Substitutions in a minibinder designed against a Bacteroidia ATPase

The starting design was an 89-residue minibinder, modelled with its second and third helices lying against a largely helical face of its target, an ATPase from Bacteroidia.

Starting design: MIRKIFEKIAKRRGFRFFKKREDRAKRLLRQIERFEKFLKIFEKAIEEGKDYVKYPDGKHEVPVDKLKILLKRGARYLEKKIEELEEEE

Target: MSLKEFKTRIKIKADIEDVFAAFTNPFTIELWSGYPAVMPSTPGEEFSLWEDDIVGKLLELEANSTIVQEWYFGEQSQASIATLKFFPQGATVQIDLIHTNIPEEAFEDVTEGWTRYYLGAIKEFLEVE

A model of the two together, with the target as the first chain:
Amino acid sequence: MSLKEFKTRIKIKADIEDVFAAFTNPFTIELWSGYPAVMPSTPGEEFSLWEDDIVGKLLELEANSTIVQEWYFGEQSQASIATLKFFPQGATVQIDLIHTNIPEEAFEDVTEGWTRYYLGAIKEFLEVE
Amino acid sequence: MIRKIFEKIAKRRGFRFFKKREDRAKRLLRQIERFEKFLKIFEKAIEEGKDYVKYPDGKHEVPVDKLKILLKRGARYLEKKIEELEEEE
């Protein structure tokens, strides 16, 4: 009962390399987030965003296609997995997010964060004229 | 090991995600400061004729012409966020 799942989809009017870099390049991450980032490119290494508000481990990275991360929520028997998949569609990129095993107590904060401060911020950043 | 250290810290701090609960004006000022830092780095790279700039972690680089594009985008993004804050008054 204590674990929930979040799914969402967004589309960003930008090319795939810029969209993917917004999740993976710390120069870009610092500009749209306002915080330094630790974001490795090697599976098994750990990441940190927003001064350790979000910490976890990179599980899979496929350039311009897929990012899979474990997010740390403290002691849990089941790992919380965030999966991002990127689909170029002409002038836009579709991003599908599935985030599993989110603790119920964190669910609203995580879903608002994804929608407003993470995916939403990246979309705003990349779509400015 | 790092996982265990984070779990100990998370229990102590309480459970918080995204510093959205902090003053939005403070976050915007932080974003402006980060932008100004990168603008200064870009201007120095232009003066020195460099082709690329390294991020402080020593592991990431960006071509100077790409950093220019990022900074133009960053400036417009910050202008939009400032306008949104003013409109909420």

Binder F38, Y55, V62, L70 and Y77 covered a mostly hydrophobic patch around target F27, L31 and F125, while binder R34, K37 and K81 formed salt bridges with neighbouring glutamates. The binder's first helix and the loop after it reached a second surface, including target W50, Y72, F73 and Y117. All structures and changes in binding described here were computed, and none was checked by experiment. Each round altered the best design so far, called the baseline.

Round 1 introduced K20P in the binder's long loop, where lysine formed a salt bridge with target D109 and lay against Y117. The variant ranked about level with the baseline and was not kept. Proline still touched target Y117, suggesting that the lost salt bridge mattered little or was offset by new contacts elsewhere.

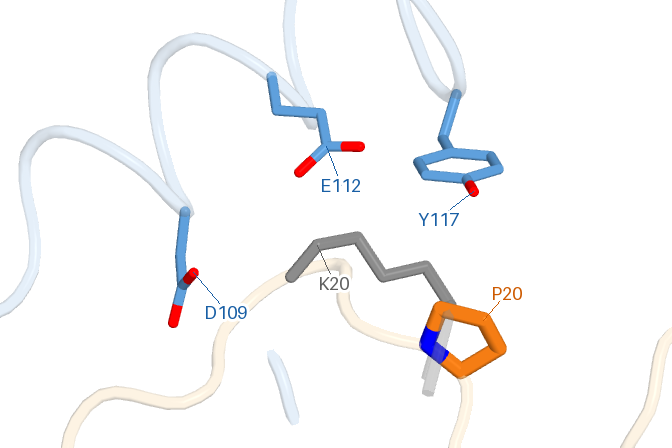
K20P beside target D109, E112 and Y117, with the old side chain in gray, the new one in orange and target residues in blue. Dashes in these pictures mark polar contacts in a single prediction; some don't hold up in repeat predictions, and the text doesn't count them.

In round 2, Y77E replaced a third-helix tyrosine that rested on target E124 and F125. The design was predicted to bind far worse and was discarded. Glutamate still reached target F125 but put a negative charge near E124, which lost its salt bridge to binder K81. Repulsion and the missing aromatic ring probably both contributed.

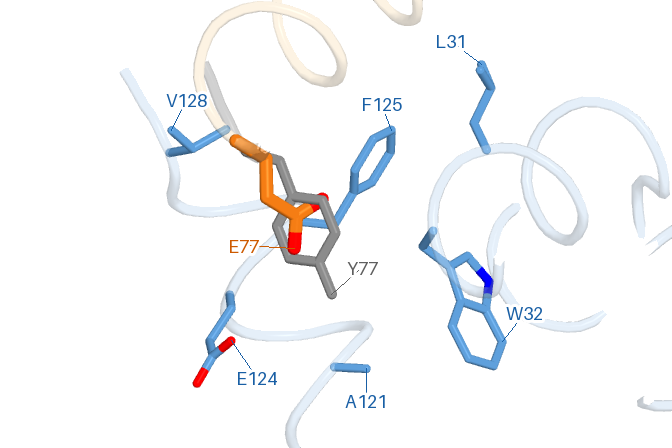
Y77E with target L31, W32, E124 and F125.

Round 3 combined Y55R and L70M. The tyrosine had touched target P26 and F27 and hydrogen-bonded to E30, while the leucine met target T28 and F125. The pair came out far behind in the prediction. Arginine contacted only target N25, methionine exchanged F125 for F27, and binder K37 lost its salt bridge to target E30. Disruption around the hydrophobic patch was a plausible cause, although neither substitution could be singled out.

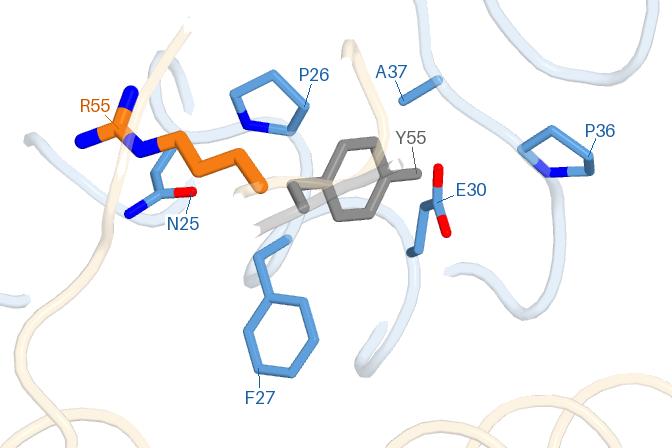
Y55R with target N25, P26, F27 and E30.

Round 4 tested G74S in the third helix, where the binder's glycine only grazed target F125. The modelled interaction got much stronger, and this design became the baseline. Serine lay against both target L31 and F125, so a small side chain may have filled a gap that glycine left open. Serine also generally suits a helix somewhat better than glycine.

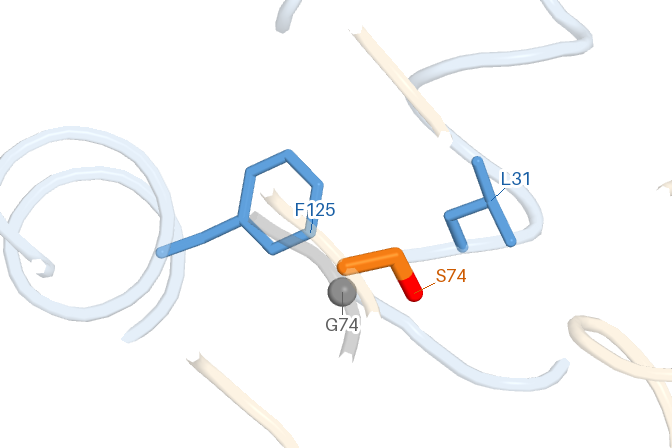
G74S with target L31 and F125.

Round 5 made S74E, replacing the serine that sat against target L31 and F125. This variant ranked far lower, so serine stayed. Glutamate touched the same residues, but the binder shifted and its R3 lost contact with target E70 and Y72. A longer, charged side chain was probably hard to accommodate on this nonpolar surface.

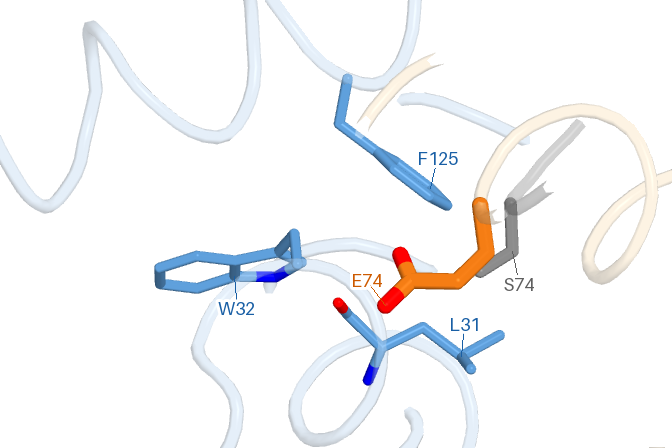
S74E with target L31, W32 and F125.

Round 6 paired F15G with Y55H. In the baseline, the phenylalanine touched target E105 and A106, and the tyrosine lay on target P26 and F27, hydrogen-bonding to E30 and the A37 backbone. The design was predicted to bind more tightly, and both substitutions were carried forward alongside G74S. Histidine retained the contacts with target P26, F27 and E30, whereas glycine merely brushed D109. A more compact ring or a more flexible loop might have helped, but the contacts did not clearly explain the gain.

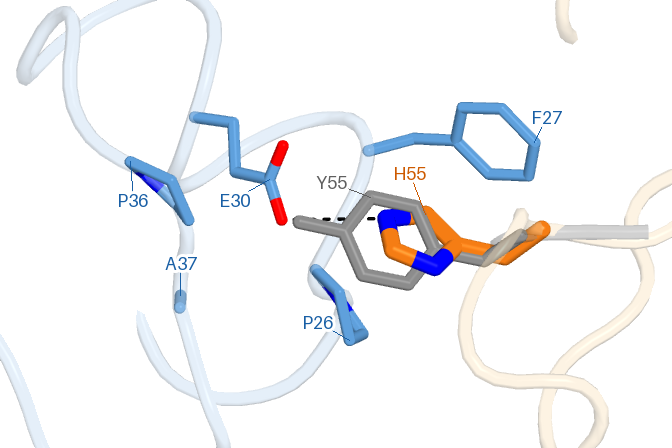
Y55H with target P26, F27, E30 and A37.

In round 7, E7A and V62I altered residues that touched target G74 and F27, respectively. Predicted binding was essentially unchanged, and the baseline stood. Alanine made no lasting contact, while isoleucine remained on target F27, consistent with one branched hydrophobic side chain standing in for another.

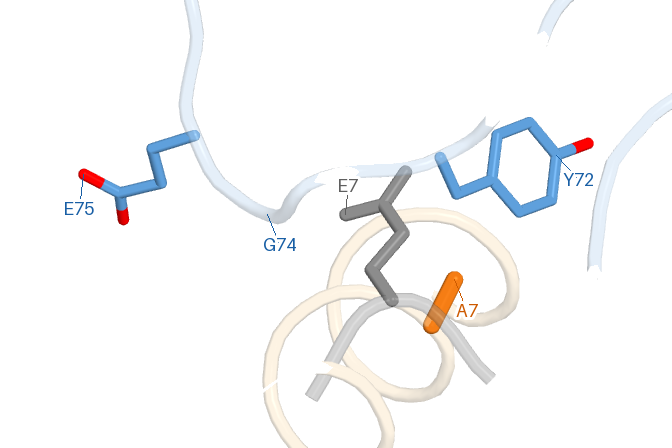
E7A with target Y72, G74 and E75.

Round 8 brought together K19N and H60T. The lysine had touched target Y35 and W50 and formed a salt bridge and a backbone hydrogen bond with D53; the histidine met target P26 and hydrogen-bonded to the M39 backbone. The variant ranked about the same and was set aside. Asparagine only skimmed the lysine's partners and threonine kept just target P26, suggesting that the lost polar contacts were dispensable.

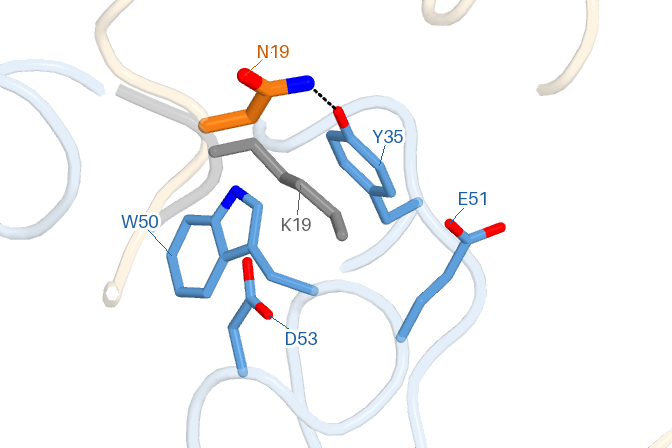
K19N with target Y35, W50, E51 and D53.

Round 9 applied F6R to the first helix, where phenylalanine rested on target D52, V55 and Y72. The design came out roughly even in the prediction and was not adopted. Arginine found no stable partner, but binder K8 reached target E75, and binder K11 reached target E70 and Y72. The helix appeared able to trade one set of contacts for another.

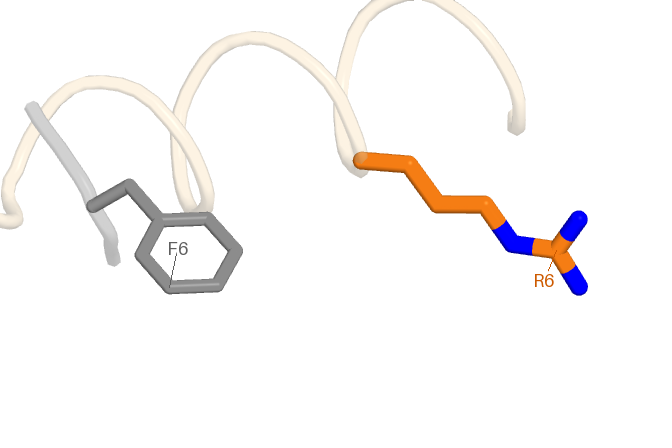
F6R, with the old binder overlaid on the new pose and no target residue near enough to draw.

Round 10 combined I2L, at a residue whose backbone hydrogen-bonded to target E46, with A10M, at one that scarcely reached target Y72. The ranking hardly moved, leaving the baseline in place. The binder shifted, leucine held no contact, and methionine settled against target E46 and Y72. Gains and losses may have cancelled.

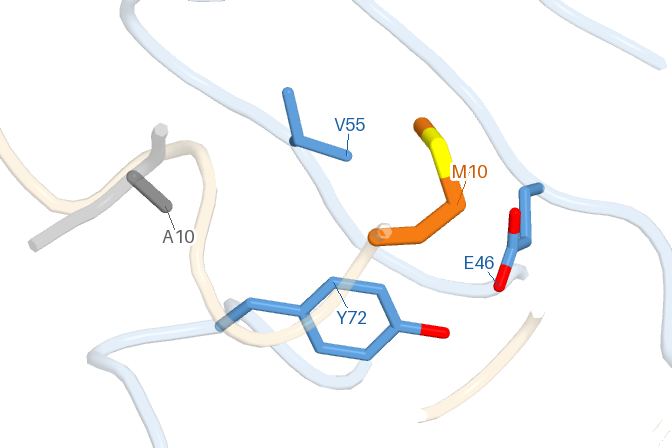
A10M with target E46, V55 and Y72, the old binder overlaid on the new pose.

In round 11, F38L replaced a second-helix phenylalanine lying on target F27, E30 and L31. The modelled interaction got weaker, and phenylalanine was retained. Leucine still met target F27 and L31 but no longer E30. The broader aromatic ring probably covered this target helix more completely.

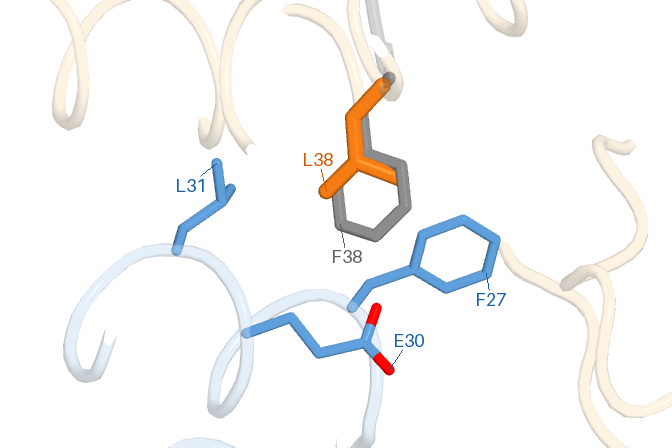
F38L with target F27, E30 and L31.

Round 12 joined F6R and A10M, changing the phenylalanine on target D52, V55 and Y72 and the alanine at the edge of Y72. The pair was predicted to bind about as well as the baseline and was not kept. Arginine lacked a steady partner and methionine touched target E46. New backbone hydrogen bonds from binder G15 and R16 may have compensated for the missing ring.

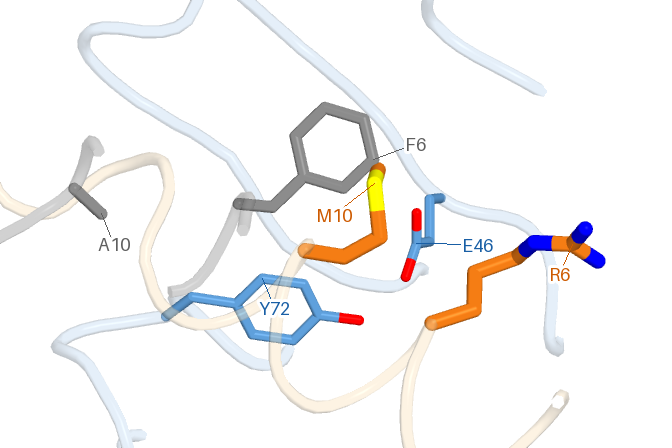
F6R and A10M with target E46 and Y72, the old binder overlaid on the new pose.

Round 13 coupled F6R with H60T, removing the ring on target D52, V55 and Y72 and the histidine that contacted target P26 and M39. No clear difference emerged in the prediction, so the baseline remained. Threonine kept target P26, and although arginine held no contact, binder K8 and K11 engaged the target as in round 9. Both losses seemed tolerable even together.

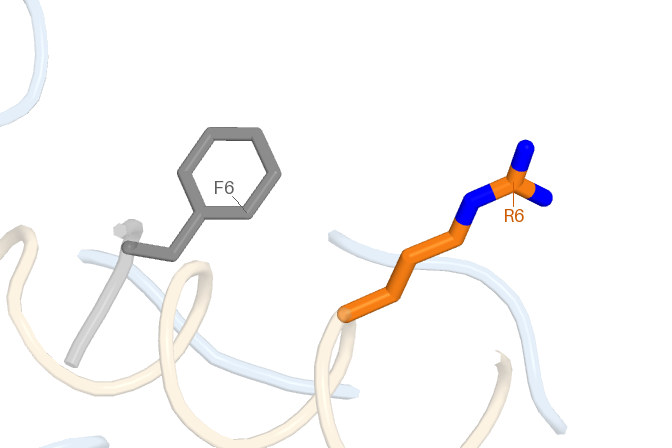
F6R, with the old binder superimposed on the new pose and no target residue close enough to show.

Round 14 made F18G and K19L. The phenylalanine had been surrounded by target W50, I54, W71, V110, G113, Y117 and Y118, and the lysine contacted target Y35, W50 and D53. The design ranked alongside the baseline and did not replace it. Glycine only grazed target D53, and leucine hardly reached W50 and Y117. The contacts did not explain why so much packing could be lost without a predicted penalty.

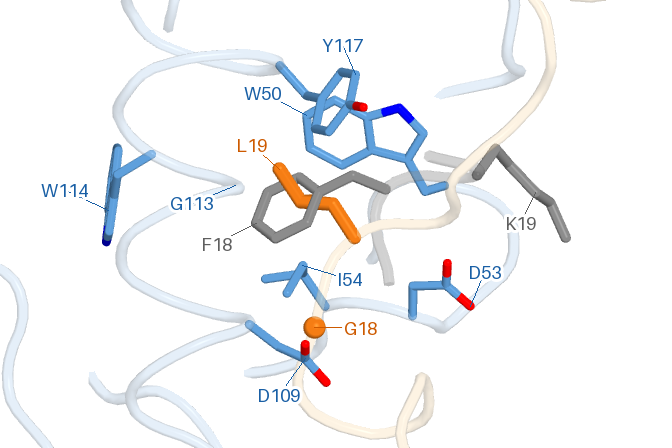
F18G and K19L with target W50, D53, I54 and Y117, the old binder overlaid on the new pose.

In round 15, F6R was accompanied by R76Y. The phenylalanine had lain on target D52, V55 and Y72, and the third-helix arginine on target V128 and E129. The variant was predicted to bind much more weakly and was dropped. Binder R6 had no stable contact, while binder Y76 still touched target V128 and E129. Because F6R alone had been neutral, R76Y was the likelier cause, by itself or in combination, perhaps because it removed a positive charge beside the acidic end of the target chain.

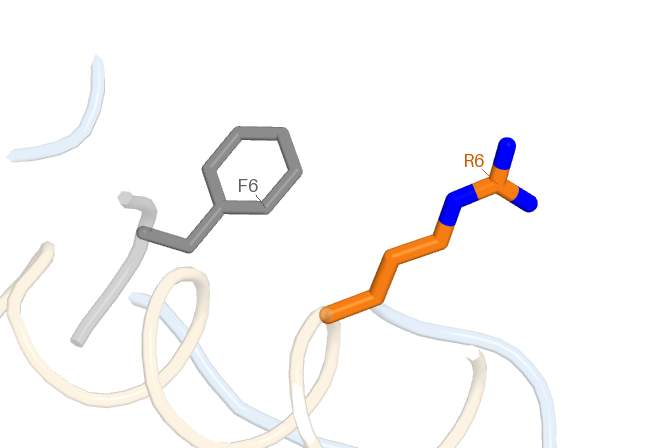
F6R, with the old binder laid over the new pose and no target residue within drawing range.

Round 16 tested I9K at a first-helix position in marginal contact with target D52. The modelled interaction stayed about as strong, and isoleucine was kept. Lysine formed no persistent contact despite the acidic surface nearby, which suggested a peripheral position.

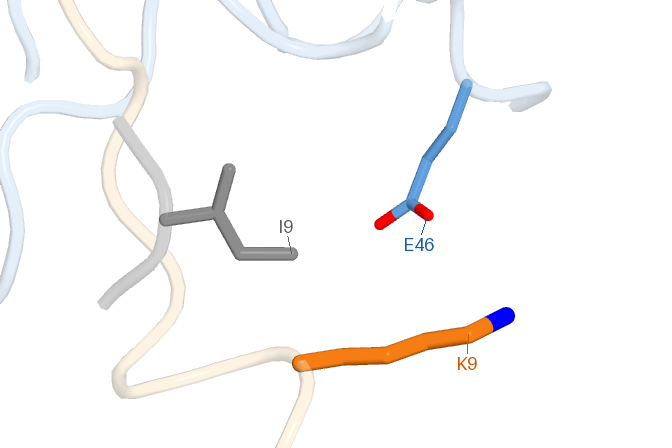
I9K with target E46, the old binder overlaid on the new pose.

Round 17 paired F18M with Q31Y. The phenylalanine had occupied the cluster around target W50, I54 and Y117, and the glutamine touched target G34 and hydrogen-bonded to the W32 backbone. The result was a near tie in the prediction, and neither substitution was retained. In a shifted pose, methionine contacted only target D53 and tyrosine lay on target S33 and G34. New backbone hydrogen bonds from binder G15 and R16 to target D53 possibly offset the losses.

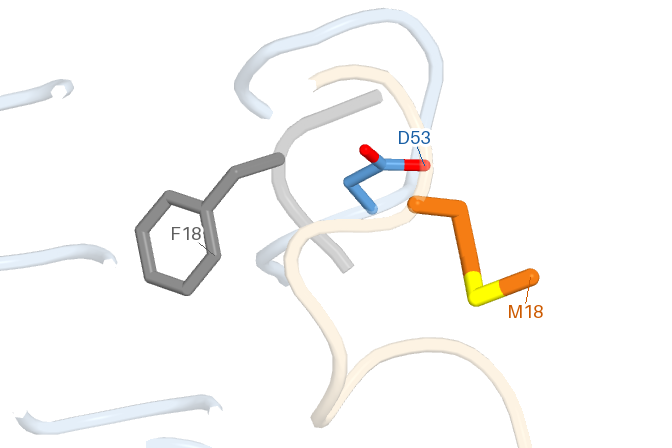
F18M with target D53, the old binder overlaid on the new pose.

Round 18 introduced M1L and K19N, at a methionine that just brushed target E46 and the lysine on target Y35, W50 and D53. The design ranked much the same as the baseline, which was kept. Leucine made no steady contact, and asparagine hydrogen-bonded to target Y35. As with the other substitutions at binder position 19, the salt bridge to target D53 appeared unnecessary.

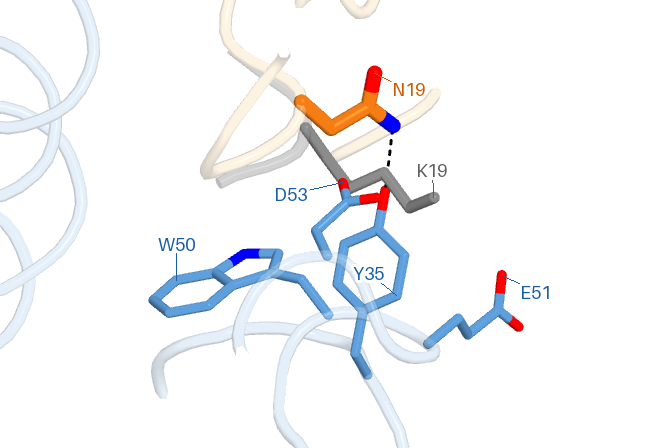
K19N beside target Y35, W50, E51 and D53.

The best design overall was that of round 6, which carried F15G, Y55H and G74S and was predicted to bind far better than the starting design. Its interface was modelled with confidence.

Final design: MIRKIFEKIAKRRGGRFFKKREDRAKRLLRQIERFEKFLKIFEKAIEEGKDYVKHPDGKHEVPVDKLKILLKRSARYLEKKIEELEEEE

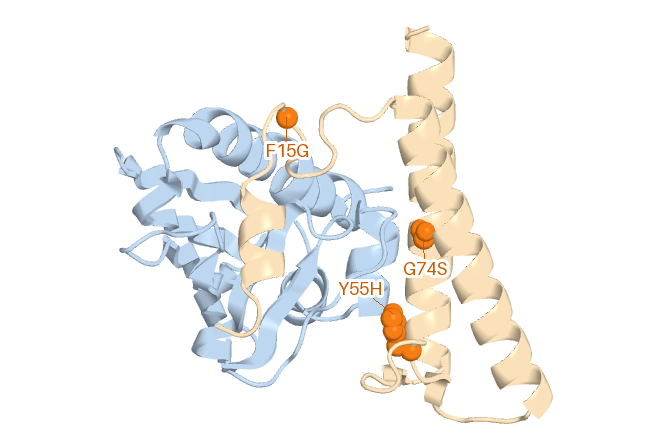
The whole final complex, with the target in pale blue, the binder in pale orange and side chains that differ from the start as orange spheres.

Taken together, the predictions favored close coverage of target F27, L31 and F125. On the binder, this meant phenylalanine over leucine at position 38, tyrosine over glutamate at 77, and a small, uncharged serine over either glycine or glutamate at 74. Evidence from paired substitutions was less direct, but supported a ring at binder position 55 that could hydrogen-bond to target E30, leucine at 70, and arginine at 76 beside target E129. Binder R34 and K81 also complemented the acidic rim of the patch, although neither was varied.

The binder's first helix and long loop were far more tolerant, and even extensive contacts at F6, F18 and K19 could be given up with little predicted effect. The changes to avoid, according to the predictions, lay around the hydrophobic patch: placing negative charge near target F125 and E124, reducing aromatic coverage of target F27, E30 and L31, and probably removing the positive charge beside target E129.